# A nanobody against a LysR family regulator

A tyrosine on one of the target's helices offers a binder two things: a flat ring to rest against and a hydroxyl for hydrogen bonds. Around it lie greasy helical surfaces and a loop near the start of the chain. The target is a LysR family transcriptional regulator from Enterobacterales, possibly just one domain of it.

Target sequence: MLANLEVKWLYDVIALEESRSFTLAAKARNISQSSFSRRIQSLEASLGFSIFDRSANPLQLTNRGKIFVGYARNMLDDMDFSDQPY

Starting nanobody: QVQLVESGGGLVQAGASLRLSCAASGSFRSILIQEMGWYRQAPGKQRELVAAINAFTDATNYADSVKGRFTISRDRAKNMVYLQMNSLKPEDTAVYYCNFRYFRGLSLEESWGQGTQVTVSS

A model of the two together, with the target as the first chain:
């Protein structure tokens, strides 16, 4: 079932894309690896597709995952726009 | 804001075919489309799903009553969604609505078209 996105999922997916490691991404997000993995699984279930190809070594994005990560980055950049001094 | 316009409805005899089209327009900046579909509503009945297609996987889902007769498809470049309706029955008489579900920011939103009437006479 599709639902609203959570802000934490945007940061989670970017941390994983950048580190390509569940262990390192979980550390960057200050949560356990098991909790981090569960949050990624929840996001992917909510979207209805996998963002990461777990069979790849190193970990890779799926083609659909690249689209979502781009969306997430744009959204986070837009959120930070109002914080910049002018 | 995504705006939807349906076309292709009309009056036909049982056994005929029709093809519905849905054109999506508006700004797609900061929008991520998730699912596109067709719903229908007959007088005195609740709106029901007819067919849906997942925007990422192209996986399709059909109501049992139309399976094998109706086909949903899309044109990614033109932001168009189609419903090919074959072997039409009087029971298919309804207003058909196009629906897009999409993220705008964090929020899952929907857009609906105005509807197009399909009437199938016996």
């Amino acid at each position: 079932m599709l639902a609203n996105l959570e802000v934490k999922w945007l940061y989670d997916v970017i941390a994983l894309e950048e580190s390509r490691s569940f262990t390192l991404a979980a550390k960057a997000r200050n949560i356990s690896q098991s909790s981090f993995s569960r949050r990624i699984q929840s996001l992917e279930a909510s979207l209805g597709f996998s963002i990461f190809d777990r069979s790849a070594n190193p970990l890779q994005l799926t083609n659909r995952g690249k689209i979502f990560v781009g969306y997430a980055r744009n959204m986070l950049d837009d959120m930070d726009f109002s914080d910049q001094p002018y | 804001q995504v705006q939807l316009v349906e076309s292709g409805g009309g009056l036909v005899q049982a056994g005929a075919s029709l093809r519905l089209s849905c054109a999506a327009s508006g700004s797609f900046r900061s929008i991520l489309i998730q699912e596109m579909g067709w719903y229908r509503q007959a007088p005195g009945k609740q709106r029901e799903l007819v067919a849906a297609i997942n925007a990422f996987t192209d996986a399709t889902n059909y109501a049992d009553s139309v399976k094998g007769r109706f086909t949903i498809s899309r044109d990614r470049a033109k932001n168009m969604v189609y419903l090919q309706m074959n072997s039409l029955k009087p029971e298919d008489t309804a207003v058909y609505y196009c629906n897009f579900r999409y993220f705008r920011g964090l929020s899952l939103e929907e857009s609906w078209g105005q509807g197009t009437q399909v009437t199938v006479s016996s």

All structures and outcomes here are computed predictions, with no measured affinities behind them. Numbering runs sequentially along each chain, without an antibody scheme. Every substitution is in the nanobody, and each design is compared with the running best, initially the starting sequence.

## CDR1 and CDR2 along the helices

The first design changes serine 30 to asparagine and phenylalanine 56 to aspartate. Ser30 only grazes the target's Tyr71 and Asp78, while Phe56 rests against its Phe49 and Arg64, with a backbone hydrogen bond to the arginine. The pair is predicted to diminish binding, and no reliable pose emerges. Replacing a ring with a charge beside the target's Phe49 may be costly, though either substitution could be responsible.

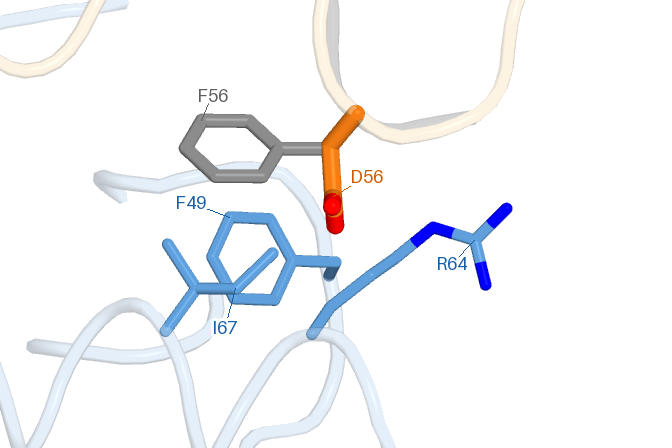
Phenylalanine 56 to aspartate, laid onto the earlier pose near the target's Phe49, Arg64 and Ile67, with the old side chain gray, the new one orange and target residues blue. Each close-up shows one of several predicted models, with close polar atoms joined by dashes; some don't hold up in repeat predictions, and the text doesn't count them.

Next comes asparagine 54 to tyrosine, at a CDR2 position that just brushes the target's Leu47. This design ranks lower and has no dependable pose. The ring may be too large for the spot, but there are no contacts to confirm that.

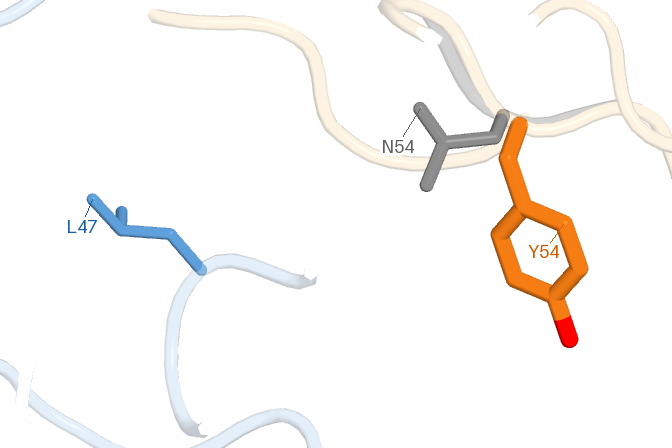
Asparagine 54 to tyrosine, beside the target's Leu47.

## CDR3 and the surface around the target's Tyr71

Leucine 106 to valine shortens a side chain nestled among the target's Leu5, Val7, Leu10 and Met75, at a residue that also pairs backbone to backbone with Leu5. Predicted binding is about the same. Valine keeps everything except the Leu10 contact, which therefore seems dispensable. The running best keeps leucine.

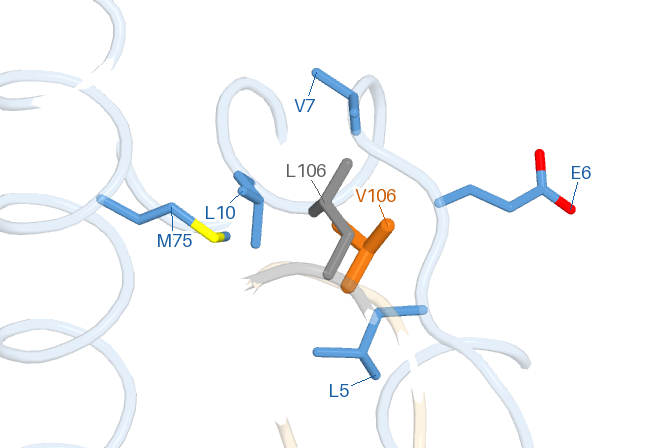
Leucine 106 to valine, among the target's Leu5, Val7, Leu10 and Met75.

Serine 30 to tyrosine comes together with phenylalanine 103 to tryptophan. Ser30 makes little contact, whereas Phe103 lies against the target's Asn4, Leu5, Leu47 and Tyr71, and its backbone hydrogen-bonds to that tyrosine. The combination is predicted to stabilize the complex and becomes the running best.

Tyr30 now covers the target's Met75 and Asp78, hydrogen-bonds to Asp78 and bonds through its backbone to Tyr71. Trp103 trades the target's Asn4 for Ala3 and Ser46, keeping the other contacts. Both larger side chains plausibly fill open space, but their contributions cannot be separated.

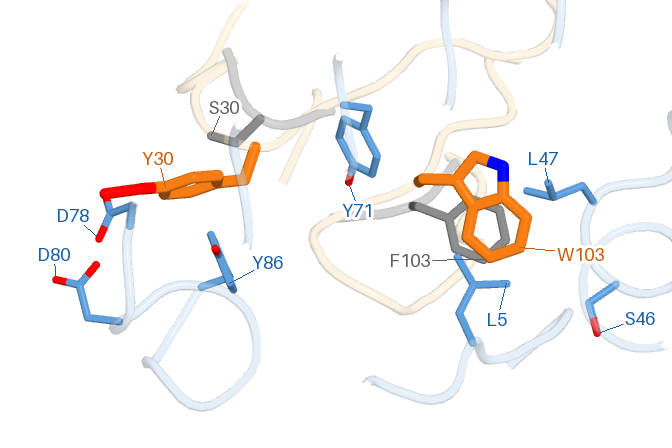
Serine 30 to tyrosine and phenylalanine 103 to tryptophan, with the target's Leu5, Ser46, Leu47, Tyr71 and Asp78.

The following design changes tryptophan 103 to isoleucine and leucine 106 to methionine. Both old residues touch the target's Leu5, with Trp103 extending toward Leu47 and Tyr71, and Leu106 toward Val7, Leu10 and Met75. This is expected to hurt severely, and the nanobody finds no credible pose. Isoleucine lacks a broad aromatic face and methionine is more flexible than leucine, so either might loosen the fit.

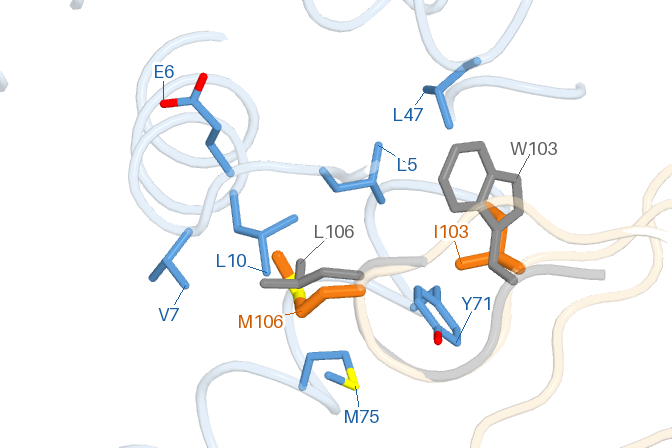
Tryptophan 103 to isoleucine and leucine 106 to methionine, near the target's Leu5, Val7, Leu10, Leu47, Tyr71 and Met75.

Isoleucine 31 to tyrosine is paired with glycine 105 to phenylalanine. Ile31 skims the target's Tyr71, and the backbone of Gly105 hydrogen-bonds to it. The design ranks lower. Tyr31 remains peripheral, while Phe105 keeps the bond and adds contacts with the target's Met75 and Met79. Those gains do not explain the result; perhaps the loop needs the backbone freedom of glycine.

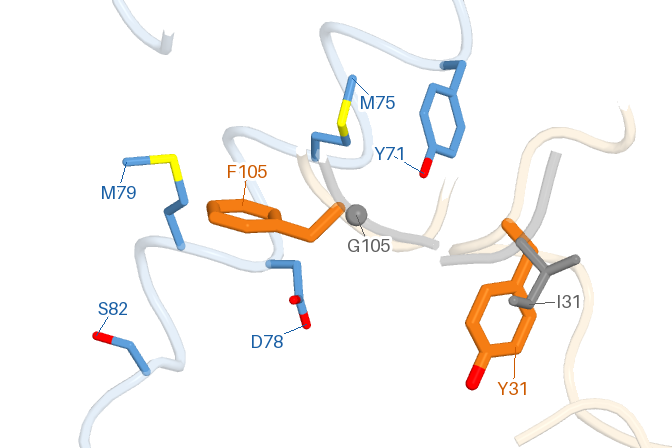
Isoleucine 31 to tyrosine and glycine 105 to phenylalanine, with the target's Tyr71, Met75 and Met79.

## The target's N-terminal loop

Leucine 108 to methionine and glutamate 110 to phenylalanine alter two residues that touch the target's Leu2. Leu108 also lies against the target's Ala3 and pairs with its backbone. Together they are predicted to destabilize the complex. Met108 keeps the backbone bond but loses the packing on Ala3, and Phe110 reaches only Leu2, as glutamate did. The added greasy surface apparently finds nothing new to cover.

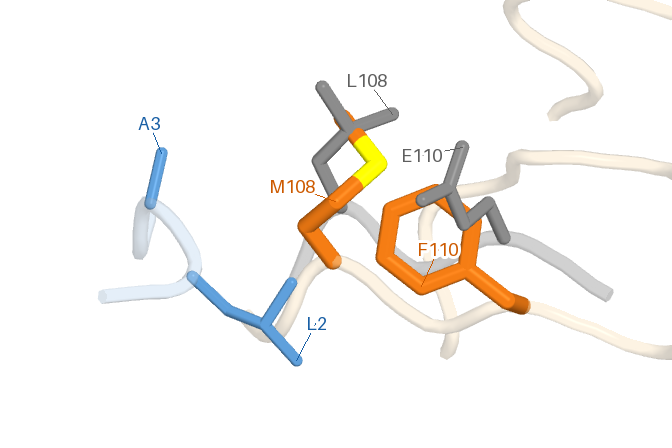
Leucine 108 to methionine and glutamate 110 to phenylalanine, beside the target's Leu2 and Ala3.

## Around the target's Asp78, Phe49 and Leu5

Tyrosine 30 to phenylalanine removes a hydroxyl from the residue that covers the target's Met75 and hydrogen-bonds to its Asp78. The substitution is predicted to boost binding, and it is carried forward. Phe30 gives up that bond, keeps its backbone link to the target's Tyr71 and packs along Asn74, Met75 and Asp78. Nonpolar coverage seems to matter more here than an exposed hydrogen bond that competes with water.

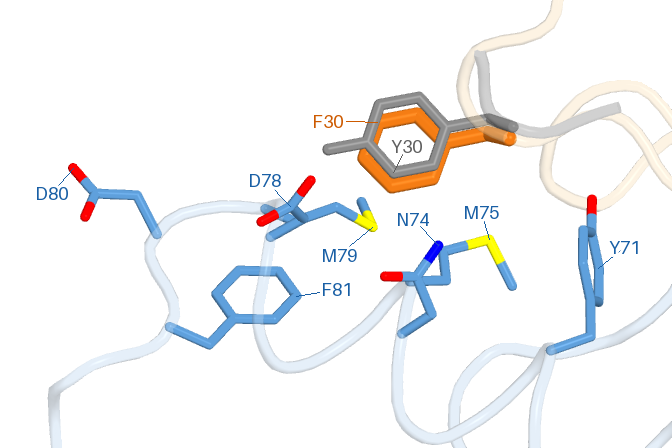
Tyrosine 30 to phenylalanine, against the target's Tyr71, Asn74, Met75 and Asp78.

Phenylalanine 56 to valine shrinks a residue that now spans the target's Phe49, Arg64 and Ile67. It is expected to hurt. Valine no longer reaches Ile67, and the nanobody's Trp103 loses its packing against the target's Tyr71. This patch probably needs a side chain with the reach of a ring.

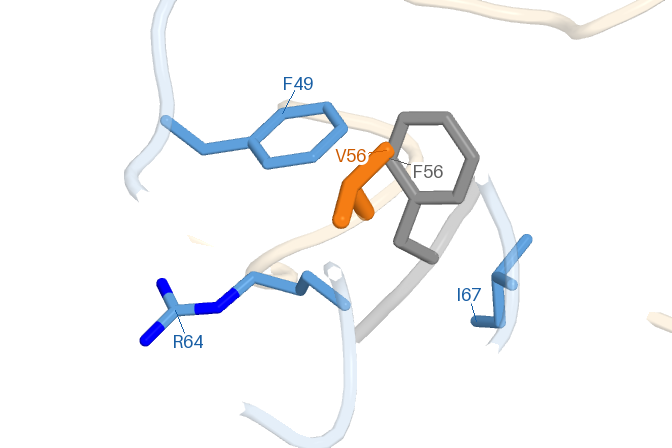
Phenylalanine 56 to valine, facing the target's Phe49, Arg64 and Ile67.

Arginine 104 to leucine accompanies leucine 106 to isoleucine. Arg104 hardly meets the target's Tyr71, while Leu106 occupies the patch formed by the target's Leu5, Val7, Leu10 and Met75. The result ranks lower. Leu104 stays at the margin, Ile106 loses Leu10 and Met75, and the nanobody's Trp103 sheds several packing contacts. Since valine was tolerated at 106 and kept Met75, losing the methionine may matter, although the change at 104 could also be the cause.

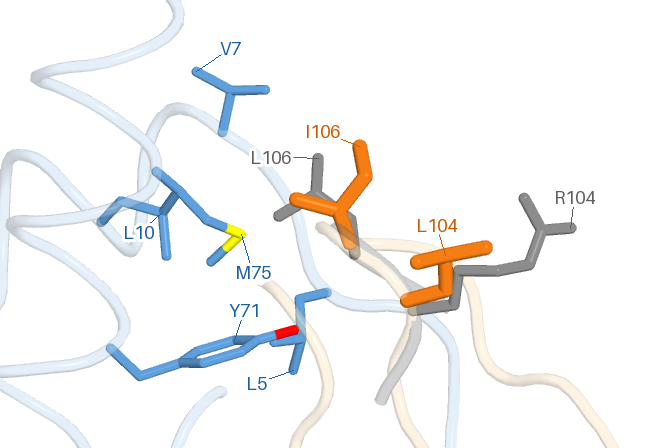
Arginine 104 to leucine and leucine 106 to isoleucine, with the target's Leu5, Val7, Leu10, Tyr71 and Met75.

## Between the helix and the N-terminal loop

Phenylalanine 30 to leucine and leucine 108 to phenylalanine act on separate parts of the site. Phe30 lies along the target's Asn74, Met75 and Asp78, and Leu108 touches its Leu2 and Ala3, bonding to both backbones. This design ranks higher and takes over as the running best.

Leu30 preserves the ring's contacts, suggesting that aromaticity is optional there. Phe108 still covers the target's Leu2 and Ala3 but exchanges the backbone pairing for a bond from its backbone to Asn4. Meanwhile, the nanobody's Trp103 gains a hydrogen bond to the backbone of the target's Ala3. CDR3 may be better seated, but neither substitution can take the credit alone.

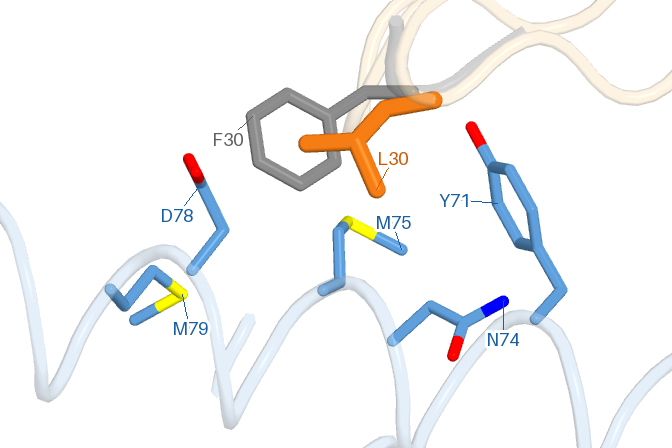
Phenylalanine 30 to leucine, beside the target's Tyr71, Asn74, Met75 and Asp78.

Serine 107 to methionine lengthens a residue in faint contact with the target's Asn4. The ranking is essentially unchanged, and serine stays. Methionine does pack against Asn4, but a greasy chain probably gains little from a polar partner.

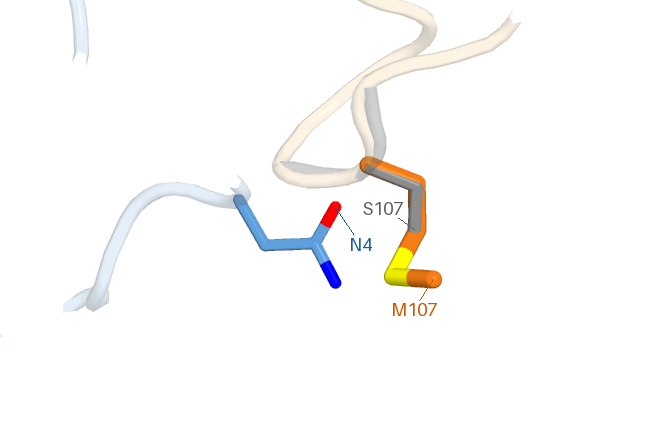
Serine 107 to methionine, next to the target's Asn4.

Another design combines leucine 30 to asparagine with tryptophan 103 to phenylalanine. Leu30 covers the target's Asn74, Met75 and Asp78, while Trp103 meets its Leu5 and Leu47 and bonds to the Ala3 backbone. The pair is predicted to diminish binding sharply. Asn30 hydrogen-bonds to the target's Asp78 but gives up the packing. Phe103 touches the target's Leu5, Leu47 and Tyr71, yet has no ring NH to offer Ala3. Either loss could account for the drop.

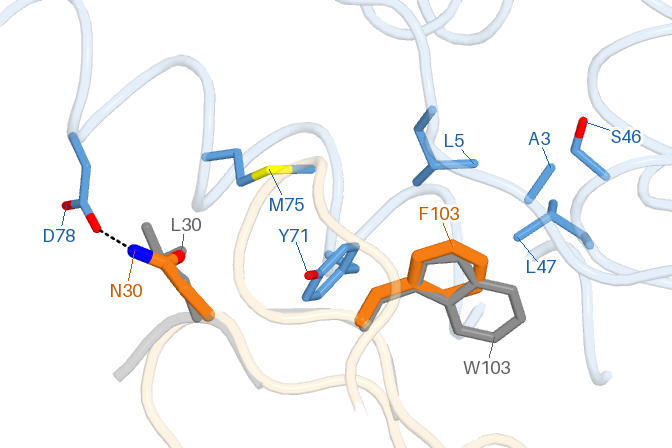
Leucine 30 to asparagine and tryptophan 103 to phenylalanine, with the target's Ala3, Leu5, Leu47, Tyr71, Met75 and Asp78.

Serine 107 to proline and phenylalanine 108 to tryptophan change neighbors in CDR3. Ser107 glances off the target's Asn4, and Phe108 bonds to that residue through its backbone while covering Leu2 and Ala3. The design ranks far lower, with no trustworthy pose. Proline may distort the loop, or tryptophan may be too bulky.

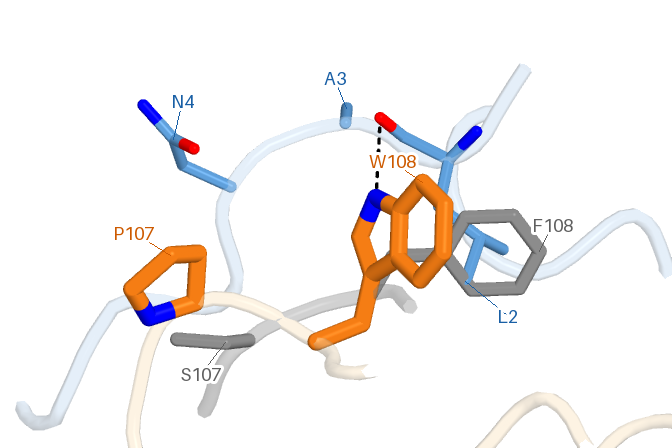
Serine 107 to proline and phenylalanine 108 to tryptophan, near the target's Leu2, Ala3 and Asn4.

## On either side of the target's Tyr71

Leucine 32 to tryptophan enlarges a CDR1 residue that rests on the target's Tyr71. It is predicted to destabilize the complex greatly. Trp32 reaches more of the target, touching Phe49, Ile67 and Phe68 as well as Tyr71, but the backbone of the nanobody's Trp103 loses its bond to that tyrosine. The bulky ring may disturb an arrangement worth more than the added contacts.

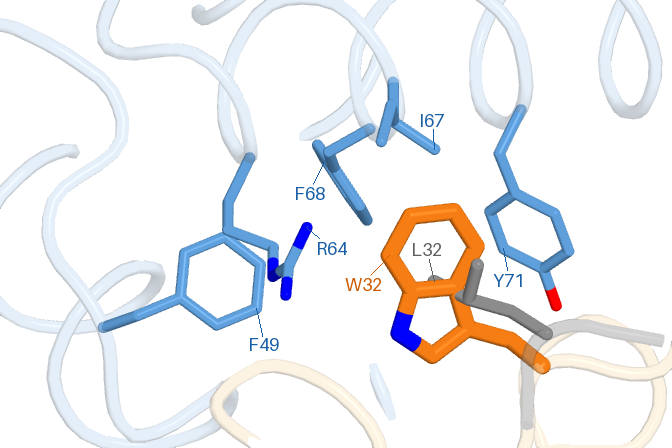
Leucine 32 to tryptophan, among the target's Phe49, Ile67, Phe68 and Tyr71.

Leucine 30 to phenylalanine is combined with leucine 106 to proline. Both leucines touch the target's Met75, and Leu106 pairs with the backbone of the target's Leu5. This is expected to hurt badly, and no convincing pose is found. Phenylalanine served well at 30 earlier, so proline is the likelier cause: it has no backbone NH to donate and could break the pairing.

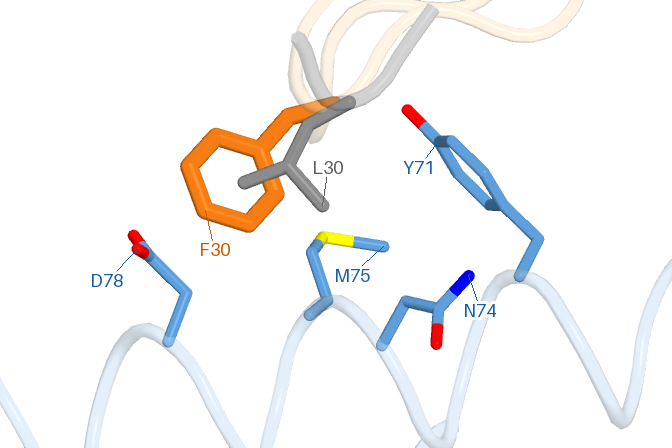
Leucine 30 to phenylalanine, laid onto the earlier pose by the target's Tyr71, Asn74, Met75 and Asp78.

## What this target wants

The best design overall carries serine 30 to leucine, phenylalanine 103 to tryptophan and leucine 108 to phenylalanine. It ranks far higher than the start, and its interface is predicted with confidence.

Final nanobody: QVQLVESGGGLVQAGASLRLSCAASGSFRLILIQEMGWYRQAPGKQRELVAAINAFTDATNYADSVKGRFTISRDRAKNMVYLQMNSLKPEDTAVYYCNFRYWRGLSFEESWGQGTQVTVSS

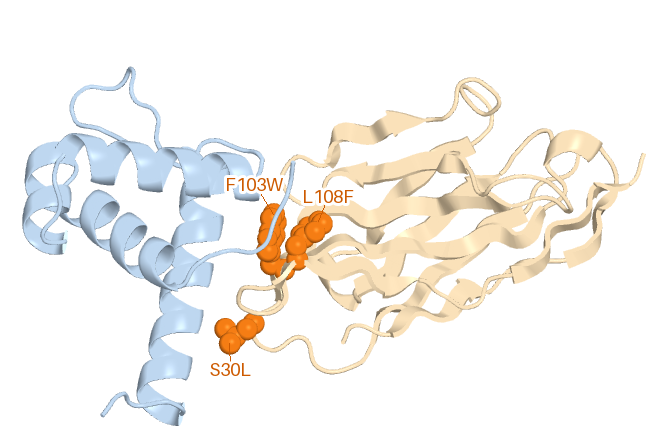
The whole final complex, with the target pale blue, the nanobody pale orange and side chains that differ from the start as orange spheres.

The predictions favor a nanobody that surrounds the target's Tyr71, with backbone hydrogen bonds from positions 30, 103 and 105 and a modestly sized leucine at 32. Along the helices, they favor leucine or phenylalanine at 30 over the target's Met75, and phenylalanine at 56 across its Phe49, Arg64 and Ile67. The nanobody's Arg29 keeps its salt bridge to the target's Asp78, though it was never varied.

In CDR3, the preferred combination has tryptophan at 103 against the target's Leu5 and Leu47, glycine at 105, and phenylalanine at 108 over the target's Leu2 and Ala3. Position 106 suits leucine or valine, with its backbone free to pair with the target's Leu5.

The predictions argue against tryptophan at 32, tyrosine at 54 and valine at 56. Asparagine at 30 and proline at 106 or 107 also look risky, though each was tried only alongside another substitution. Extra contacts are not worth pursuing if they cost the backbone bonds to the target's Tyr71.